# Side-chain edits in a minibinder against Methylobacter FliT

Target, protein FliT from Methylobacter: MHTKADQLLDLTRAMLAAAQSDDWDEFELQEQQRSAMLDVIFGNQDDMESAKLYLADAIEQLLLIDQEITALISQQRDLASQELRHLKHARQGNKAYQIAADDPL

Starting minibinder, 75 residues: SASRRIEDLRRRAIESRTPEERRELARQLIEAFRAAGYEDPARLVERALENAENPRVYKHLIITAMLAYTKALLQ

Structure prediction before any mutation:
Amino acid sequence: MHTKADQLLDLTRAMLAAAQSDDWDEFELQEQQRSAMLDVIFGNQDDMESAKLYLADAIEQLLLIDQEITALISQQRDLASQELRHLKHARQGNKAYQIAADDPL
Amino acid sequence: SASRRIEDLRRRAIESRTPEERRELARQLIEAFRAAGYEDPARLVERALENAENPRVYKHLIITAMLAYTKALLQ
Repeated sequence: MHTKADQLLDLTRAMLAAAQSDDWDEFELQEQQRSAMLDVIFGNQDDMESAKLYLADAIEQLLLIDQEITALISQQRDLASQELRHLKHARQGNKAYQIAADDPL
Repeated sequence: SASRRIEDLRRRAIESRTPEERRELARQLIEAFRAAGYEDPARLVERALENAENPRVYKHLIITAMLAYTKALLQ
């Protein structure tokens, strides 16, 4: 029973780490796994009743971490909208950039 | 049931493809949460509504609202 709360926290910390690293594919994978686990937990009433106290504490910690993730997504978009557009064009043409580095502009 | 409607709206909101769809589904989800008495989840979906142009922020706030709803169900 405590294992499910620990697993939820581990997934949420992995989501935060992925967001901090700008690894949004990994973030979405981890978020999907967490959502699936929550569906399993709340589809089983026996687990929910027996786990109420420690699961509520885990969910509270998840909410605090999710607020940090929201700030990172929003901050990353705001800070990076101009810079990332510049860098994204460079990165999206990374192959072209490598070729263009041999040629002038 | 309220629970079933909330879950259907959450799924449709996450799958939505345009800002207008995101706004409409967020509005319905806010109403569903408030009609069922879940004010904290409703406020989180209001933040998602304000961010309908940003799919990542929108989706994350919908999921966070579902966590707040889950917390309320555990009480």

The site lies mainly on the helices of FliT, and the binder lays its fourth helix along it. At one end, binder R56, V57 and H60 gather around target I73. In the middle, binder T64 hydrogen-bonds to target D66, and binder L67 sits against target L38, L62 and L63. At the other end, binder T70 and L74 meet target F42, and binder K71 pairs with target E60.

Nothing here has been assayed: all structures and effects on binding are a model's predictions. Each candidate is made from the current lead, initially the starting design, and compared with it.

1. N54R changes a binder loop residue just before helix 4, where the asparagine only grazes target R77. For binding to the target, the edit is predicted to be highly beneficial, and this candidate becomes the current lead. The arginine hydrogen-bonds to the backbone of target S74, rests against S74 and R77, and forms a salt bridge with D78. Its reach may help seat this end of the starting design despite the like charge of target R77, though the contacts alone do not explain so large a gain.

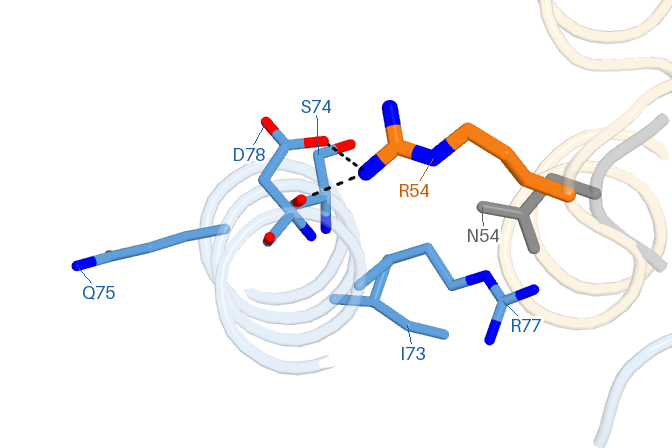
N54R near target S74, R77 and D78, with the old side chain in gray, the new one in orange and target residues in blue. Throughout, dashed lines are the polar contacts of just the one model drawn; only those that persist from model to model count as bonds in the text.

2. T18R and I63R come together. Binder T18, in a loop, has no lasting target contact, while I63 in helix 4 lies against target E31. On this prediction, the pair would make binding stronger, and both edits are carried forward. Binder R63 adds a salt bridge to target E31, and R18 brushes target D102. Elsewhere, binder R10 gains a salt bridge to target D39, and R54 loses its bridge to target D78. Polar side chains plausibly suit these acidic neighbours, but neither edit can be credited alone.

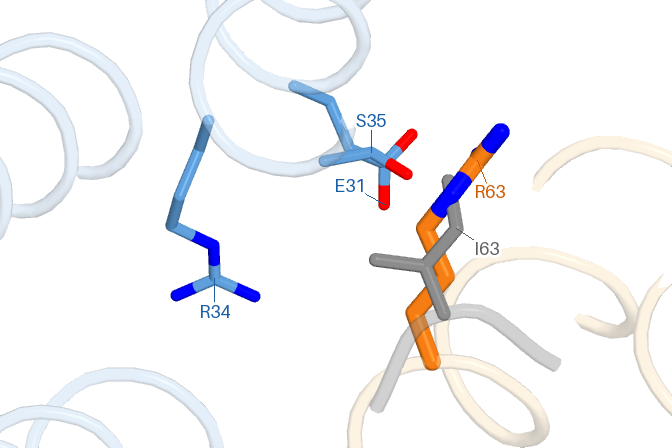
I63R beside target E31, R34 and S35.

3. H60F replaces a helix 4 histidine that hydrogen-bonds to target T70 and the D66 backbone, and also touches I69 and I73. When it comes to this edit, modelled binding stays about where it was, and the current lead stands. The pose shifts, and the phenyl ring keeps those neighbours while reaching target M15, F27 and E31. Wider packing may offset the lost hydrogen bonds.

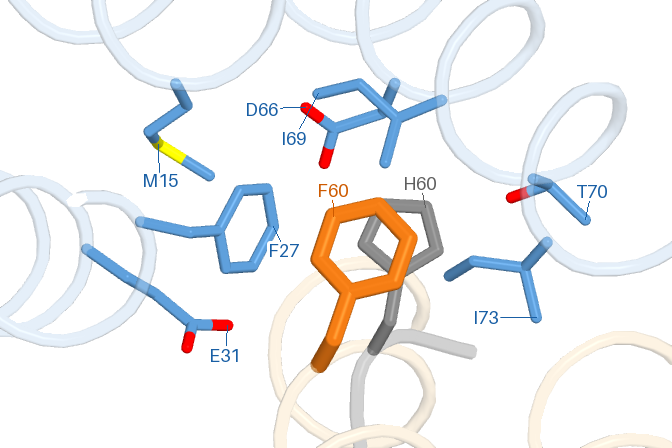
H60F among target M15, F27, D66, I69, T70 and I73.

4. V57A shortens a helix 4 residue that leans on target I73. The V57A variant is predicted to bind the target about as well, and is not kept. Alanine only just reaches I73, which suggests that the valine's contact contributes little.

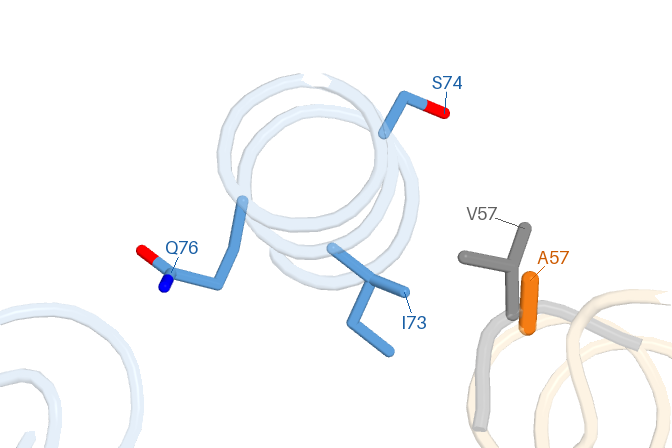
V57A next to target I73, S74 and Q76.

5. R54V and L74E alter opposite ends of the interface. Binder R54 holds the backbone of target S74, and L74 in helix 4 nestles against target F42, K52 and A56. The double edit sharply reduces predicted affinity and is dropped. The pose moves, with V54 touching target R77 and E74 retaining only target A56. A carboxylate is probably a poor replacement for leucine beside the ring of target F42, although the two effects are not separated.

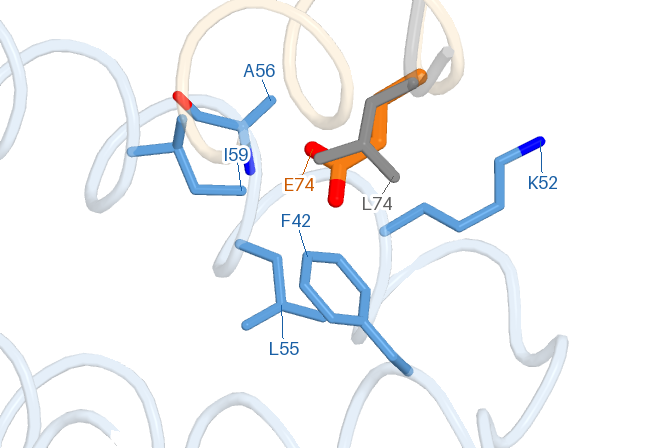
L74E with target F42, K52, L55, A56 and I59.

6. H60Q and L67I both fall in helix 4, where H60 hydrogen-bonds to target D66 and T70, and L67 contacts target L38, L62 and L63. As far as computed binding goes, the pair is neutral, so neither edit is retained. In a shifted pose, Q60 keeps the bond to the target D66 backbone, while I67 keeps target L62 and L63 and trades L38 for R34. Each replacement seems to preserve enough of the original chemistry.

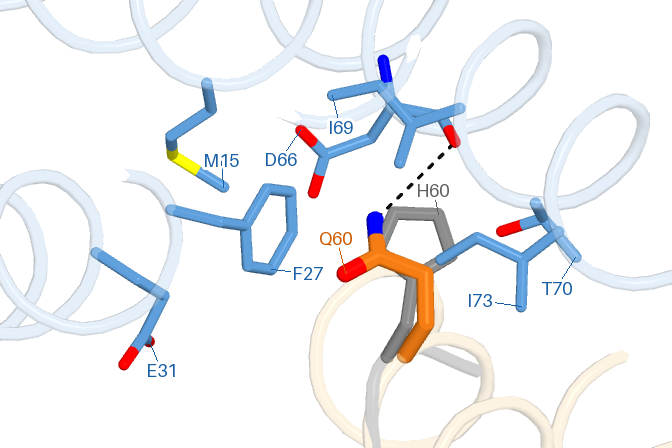
H60Q among target D66, I69, T70 and I73.

7. T70Y puts an aromatic ring on binder helix 4, where threonine touches target F42 and I59. For binding to the target, the edit is predicted to be beneficial, and it joins the current lead. Tyrosine lies against target L38 and F42, and binder L74 picks up target L55. A larger side chain probably covers this hydrophobic patch more fully than threonine can.

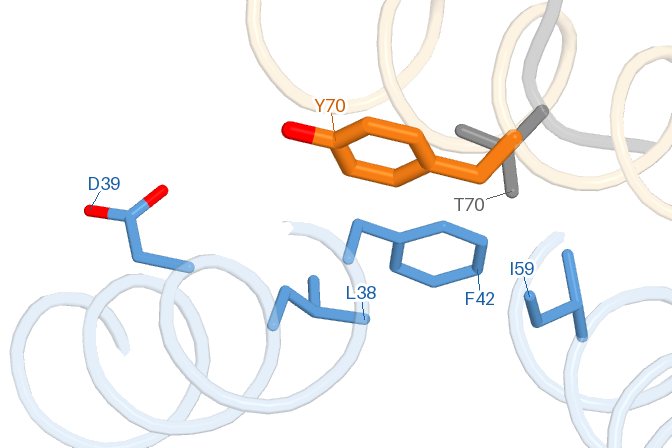
T70Y beside target L38, D39, F42 and I59.

8. R10Y changes a helix 1 arginine that forms a salt bridge with target D39. On this prediction, binding would be essentially no different, and the current lead keeps R10. Tyrosine makes only glancing contact with target S35 and D39. The bridge appears dispensable, perhaps because water competes for both charges.

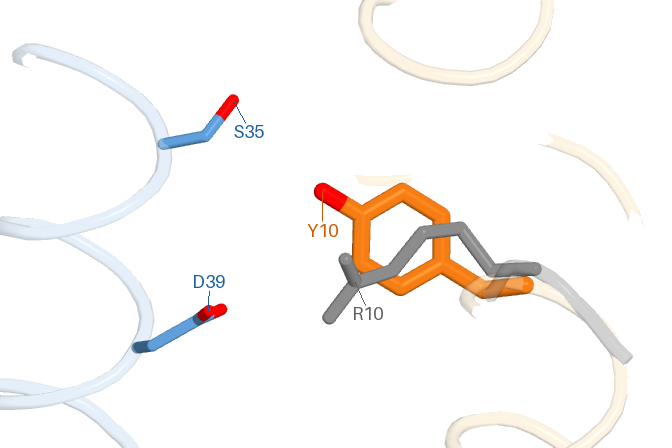
R10Y near target S35 and D39.

9. R63Q removes the charge from the helix 4 residue paired with target E31. Modelled binding stays about where it was, and the edit is set aside. Glutamine still rests on E31 without a salt bridge, and binder H60 gains a hydrogen bond to that same glutamate. A polar side chain may therefore be enough here.

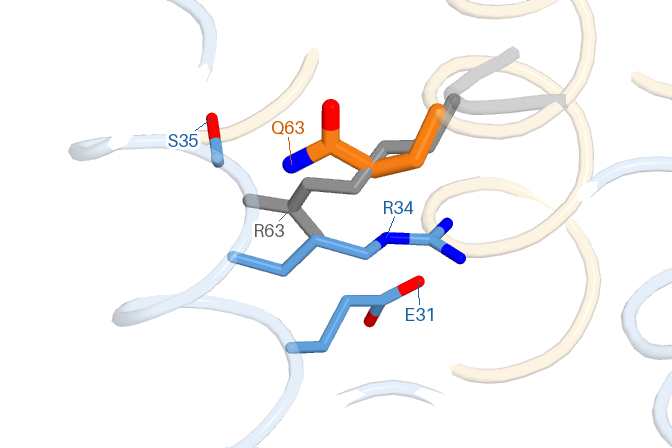
R63Q beside target E31, R34 and S35.

10. Y70R exchanges the binder ring that covers target L38 and F42 for a long, charged side chain. The variant is expected to bind about as well, and the current lead is unchanged. Arginine touches both residues and adds a salt bridge to target D39. Its aliphatic stem and charged tip together seem to stand in for the ring.

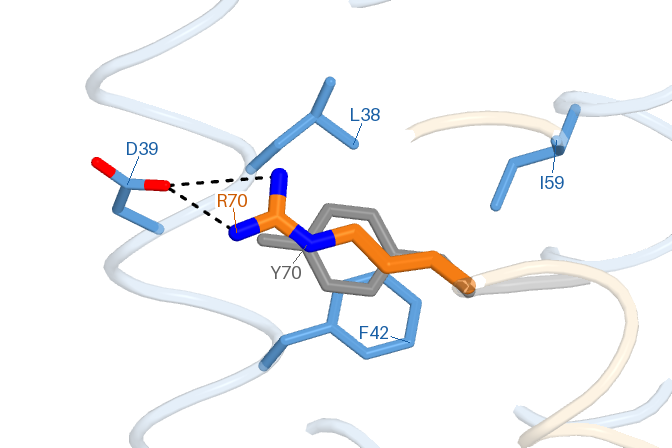
Y70R with target L38, D39, F42 and I59.

11. R47E is combined with Y70R. Binder R47, in helix 3, skims target T70, while binder Y70 covers target L38 and F42. The pair is neutral with respect to predicted affinity and is not adopted. Binder E47 has no persistent target contact, and R70 again meets target F42 and pairs with D39. Position 47 is probably too peripheral for its charge to matter much.

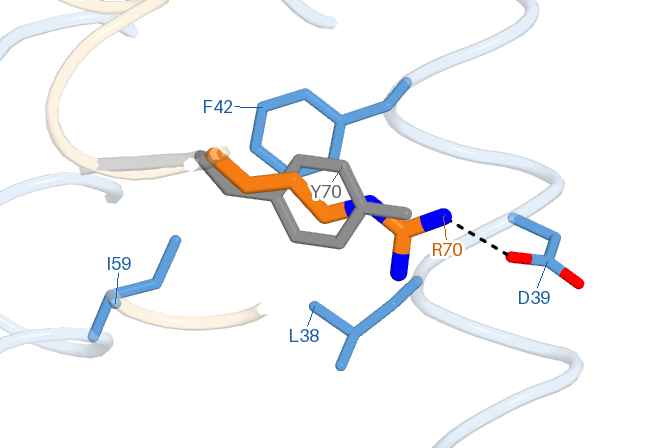
Y70R, from the candidate that also carries R47E, near target D39 and F42.

12. R17F and R54S replace two binder loop arginines. R17 touches target L105, while R54 contacts target S74 and R77 and hydrogen-bonds to the S74 backbone. As far as modelled binding goes, the pair is neutral, and both arginines stay. F17 loses hold of the target, S54 only grazes target R77 and P104, and binder N51 gains a hydrogen bond to target R77. That bond may compensate, but the contacts do not explain why R54 is so easily replaced after its large effect in candidate 1.

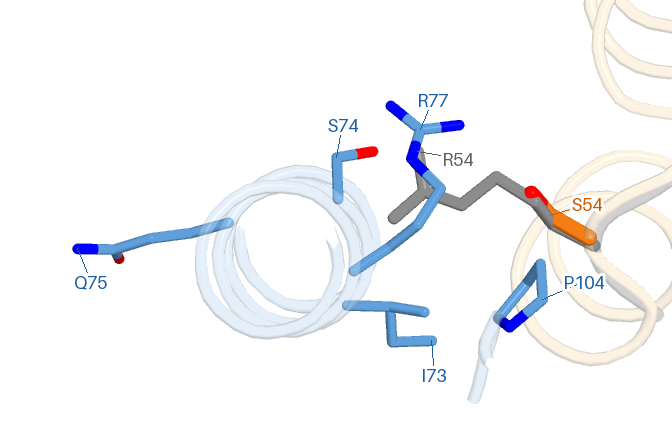
R54S near target S74, R77 and P104.

13. R17E accompanies Y70R, changing the loop residue that touches target L105 and the ring on target L38 and F42. For binding to the target, the combination is predicted to be neutral, and it is not carried forward. Binder E17 makes no lasting contact, while R70 pairs with target D39 and lies on F42. The contact with target L105 appears to matter little.

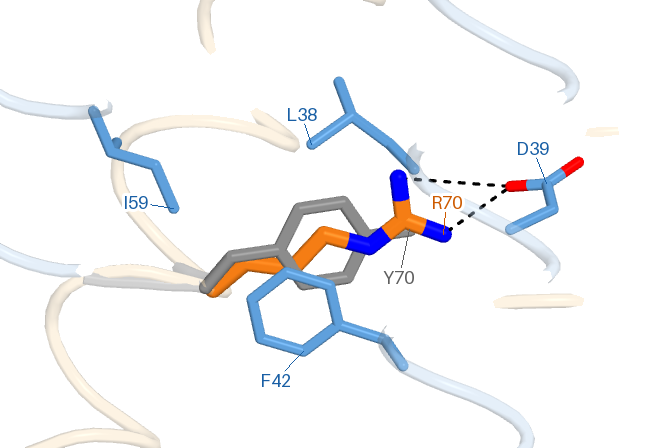
Y70R, from the candidate that also carries R17E, near target L38, D39 and F42.

14. V57P and Y70F alter helix 4 residues that rest on target I73 and on target L38 and F42, respectively. On this prediction, they would leave binding much the same, so the current lead holds. Both new residues keep those partners. The tyrosine hydroxyl seems unnecessary, and proline may be tolerated because it falls in the first turn of the helix, where no backbone NH is needed for helical bonding.

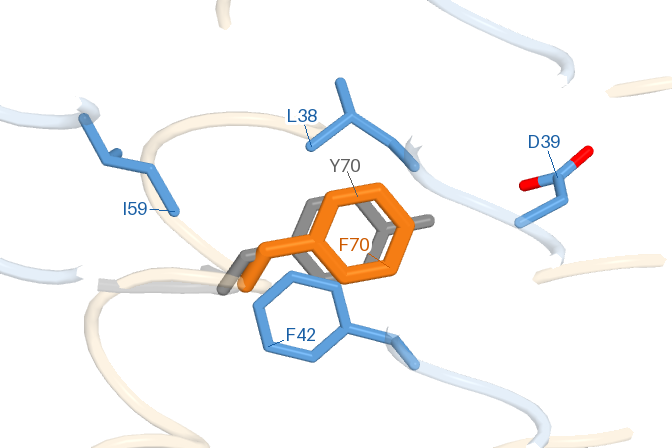
Y70F beside target L38, D39, F42 and I59.

15. L73R changes a residue near the end of helix 4 that has only faint contact with target F42 and K52. With this edit, computed binding stays roughly level, and L73 is retained. Arginine lies against target F42 and hydrogen-bonds to its backbone, while binder R56 loses its bond to target Q76. The changes may cancel, or a bond at the rim may simply be worth little.

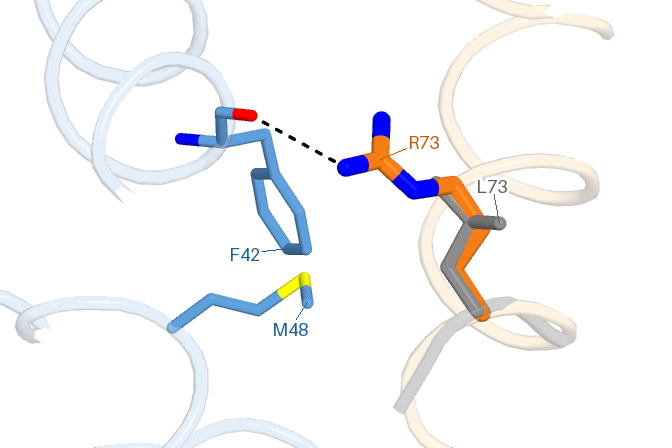
L73R next to target F42 and M48.

16. R63K swaps one basic residue for another at the salt bridge with target E31. The variant is predicted to bind about as well and does not replace the current lead. Lysine keeps both the packing and the bridge, so the guanidinium group appears to offer nothing special.

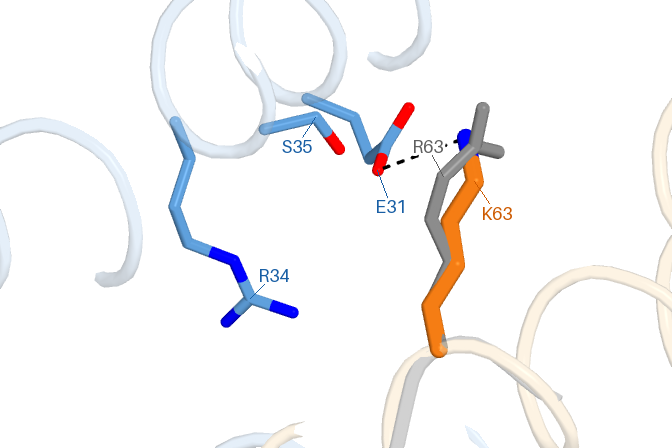
R63K beside target E31, R34 and S35.

17. R54E reverses the charge of the loop residue that holds target S74 and lies close to R77. The edit is neutral with respect to modelled affinity and is left out. Glutamate touches target R77 without forming a salt bridge, and binder N51 again hydrogen-bonds to R77. In this background, neither a positive charge at position 54 nor its bond to target S74 seems required.

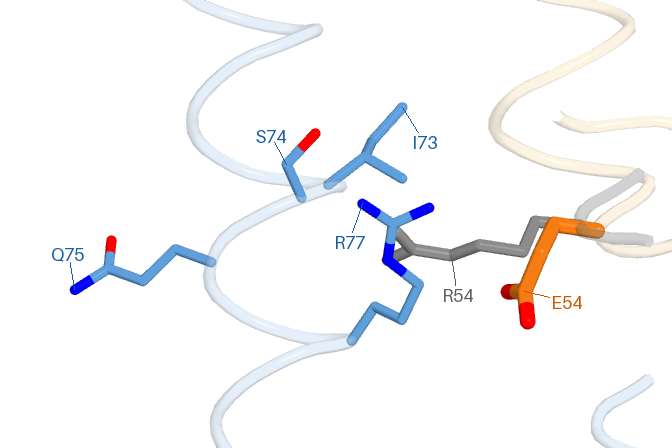
R54E near target I73, S74, Q75 and R77.

18. P55E replaces the proline at the start of helix 4, which sits against target D103. As far as predicted binding goes, the edit is neutral, and the proline stays. Glutamate has no stable target contact, so it may avoid repulsion by keeping clear of the aspartate. The lost contact is probably minor.

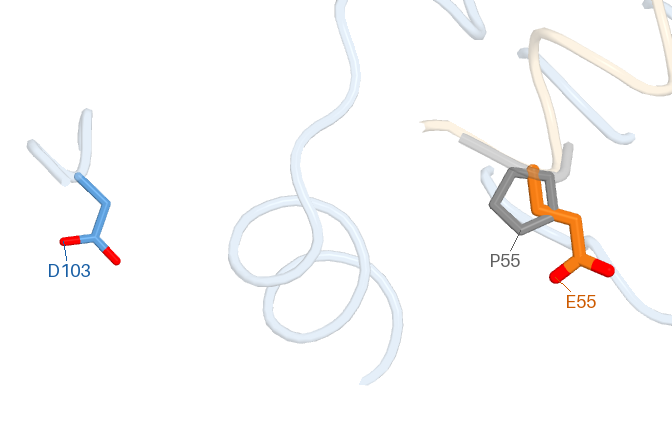
P55E near target D103.

The best design overall is candidate 7, which carries T18R, N54R, I63R and T70Y. It is predicted to bind far better than the starting design, and its interface is modelled with confidence.

Final sequence: SASRRIEDLRRRAIESRRPEERRELARQLIEAFRAAGYEDPARLVERALENAERPRVYKHLIRTAMLAYYKALLQ

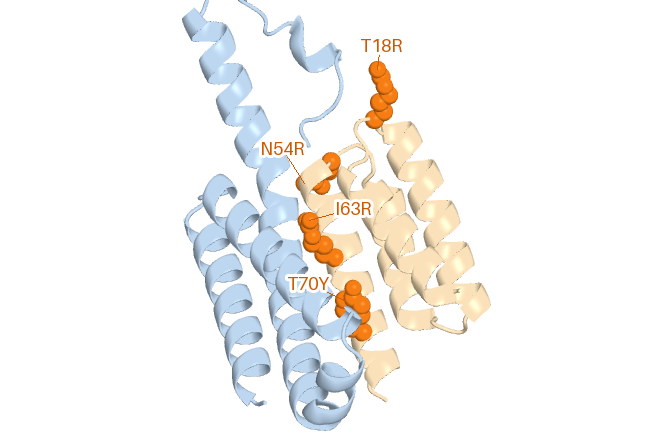
The whole final complex, with the target in pale blue, the binder in pale orange and the side chains that differ from the start as orange spheres.

Against FliT, the predictions favor an interface carried by binder helix 4, with good coverage of the hydrophobic surface around target L38 and F42. Binder position 70 does best with a large side chain: tyrosine improves on threonine, and arginine or phenylalanine, the latter seen only in a paired edit, does about as well. Aliphatic residues at binder positions 67 and 74 complete that coverage. The things to avoid are a return to threonine at 70 and the pairing of R54V with L74E, in which the glutamate is the likelier cause of the large predicted loss.

Along the rest of the helix, the favored design pairs binder T64 with target D66 and binder K71 with target E60, and sets binder R56 against target W24 and I73, although these positions are never varied. Binder position 60 accepts either hydrogen bonding or aromatic packing. Position 63, facing target E31, is served about equally by arginine, lysine and glutamine, all long and polar. At binder position 54, arginine is strongly favored over asparagine in the starting design, yet glutamate does as well once the other edits are in place. Edits at binder positions 10, 17, 47, 55, 57 and 73 leave predicted binding about level, so an added or lost contact there is little reason to prefer one design over another.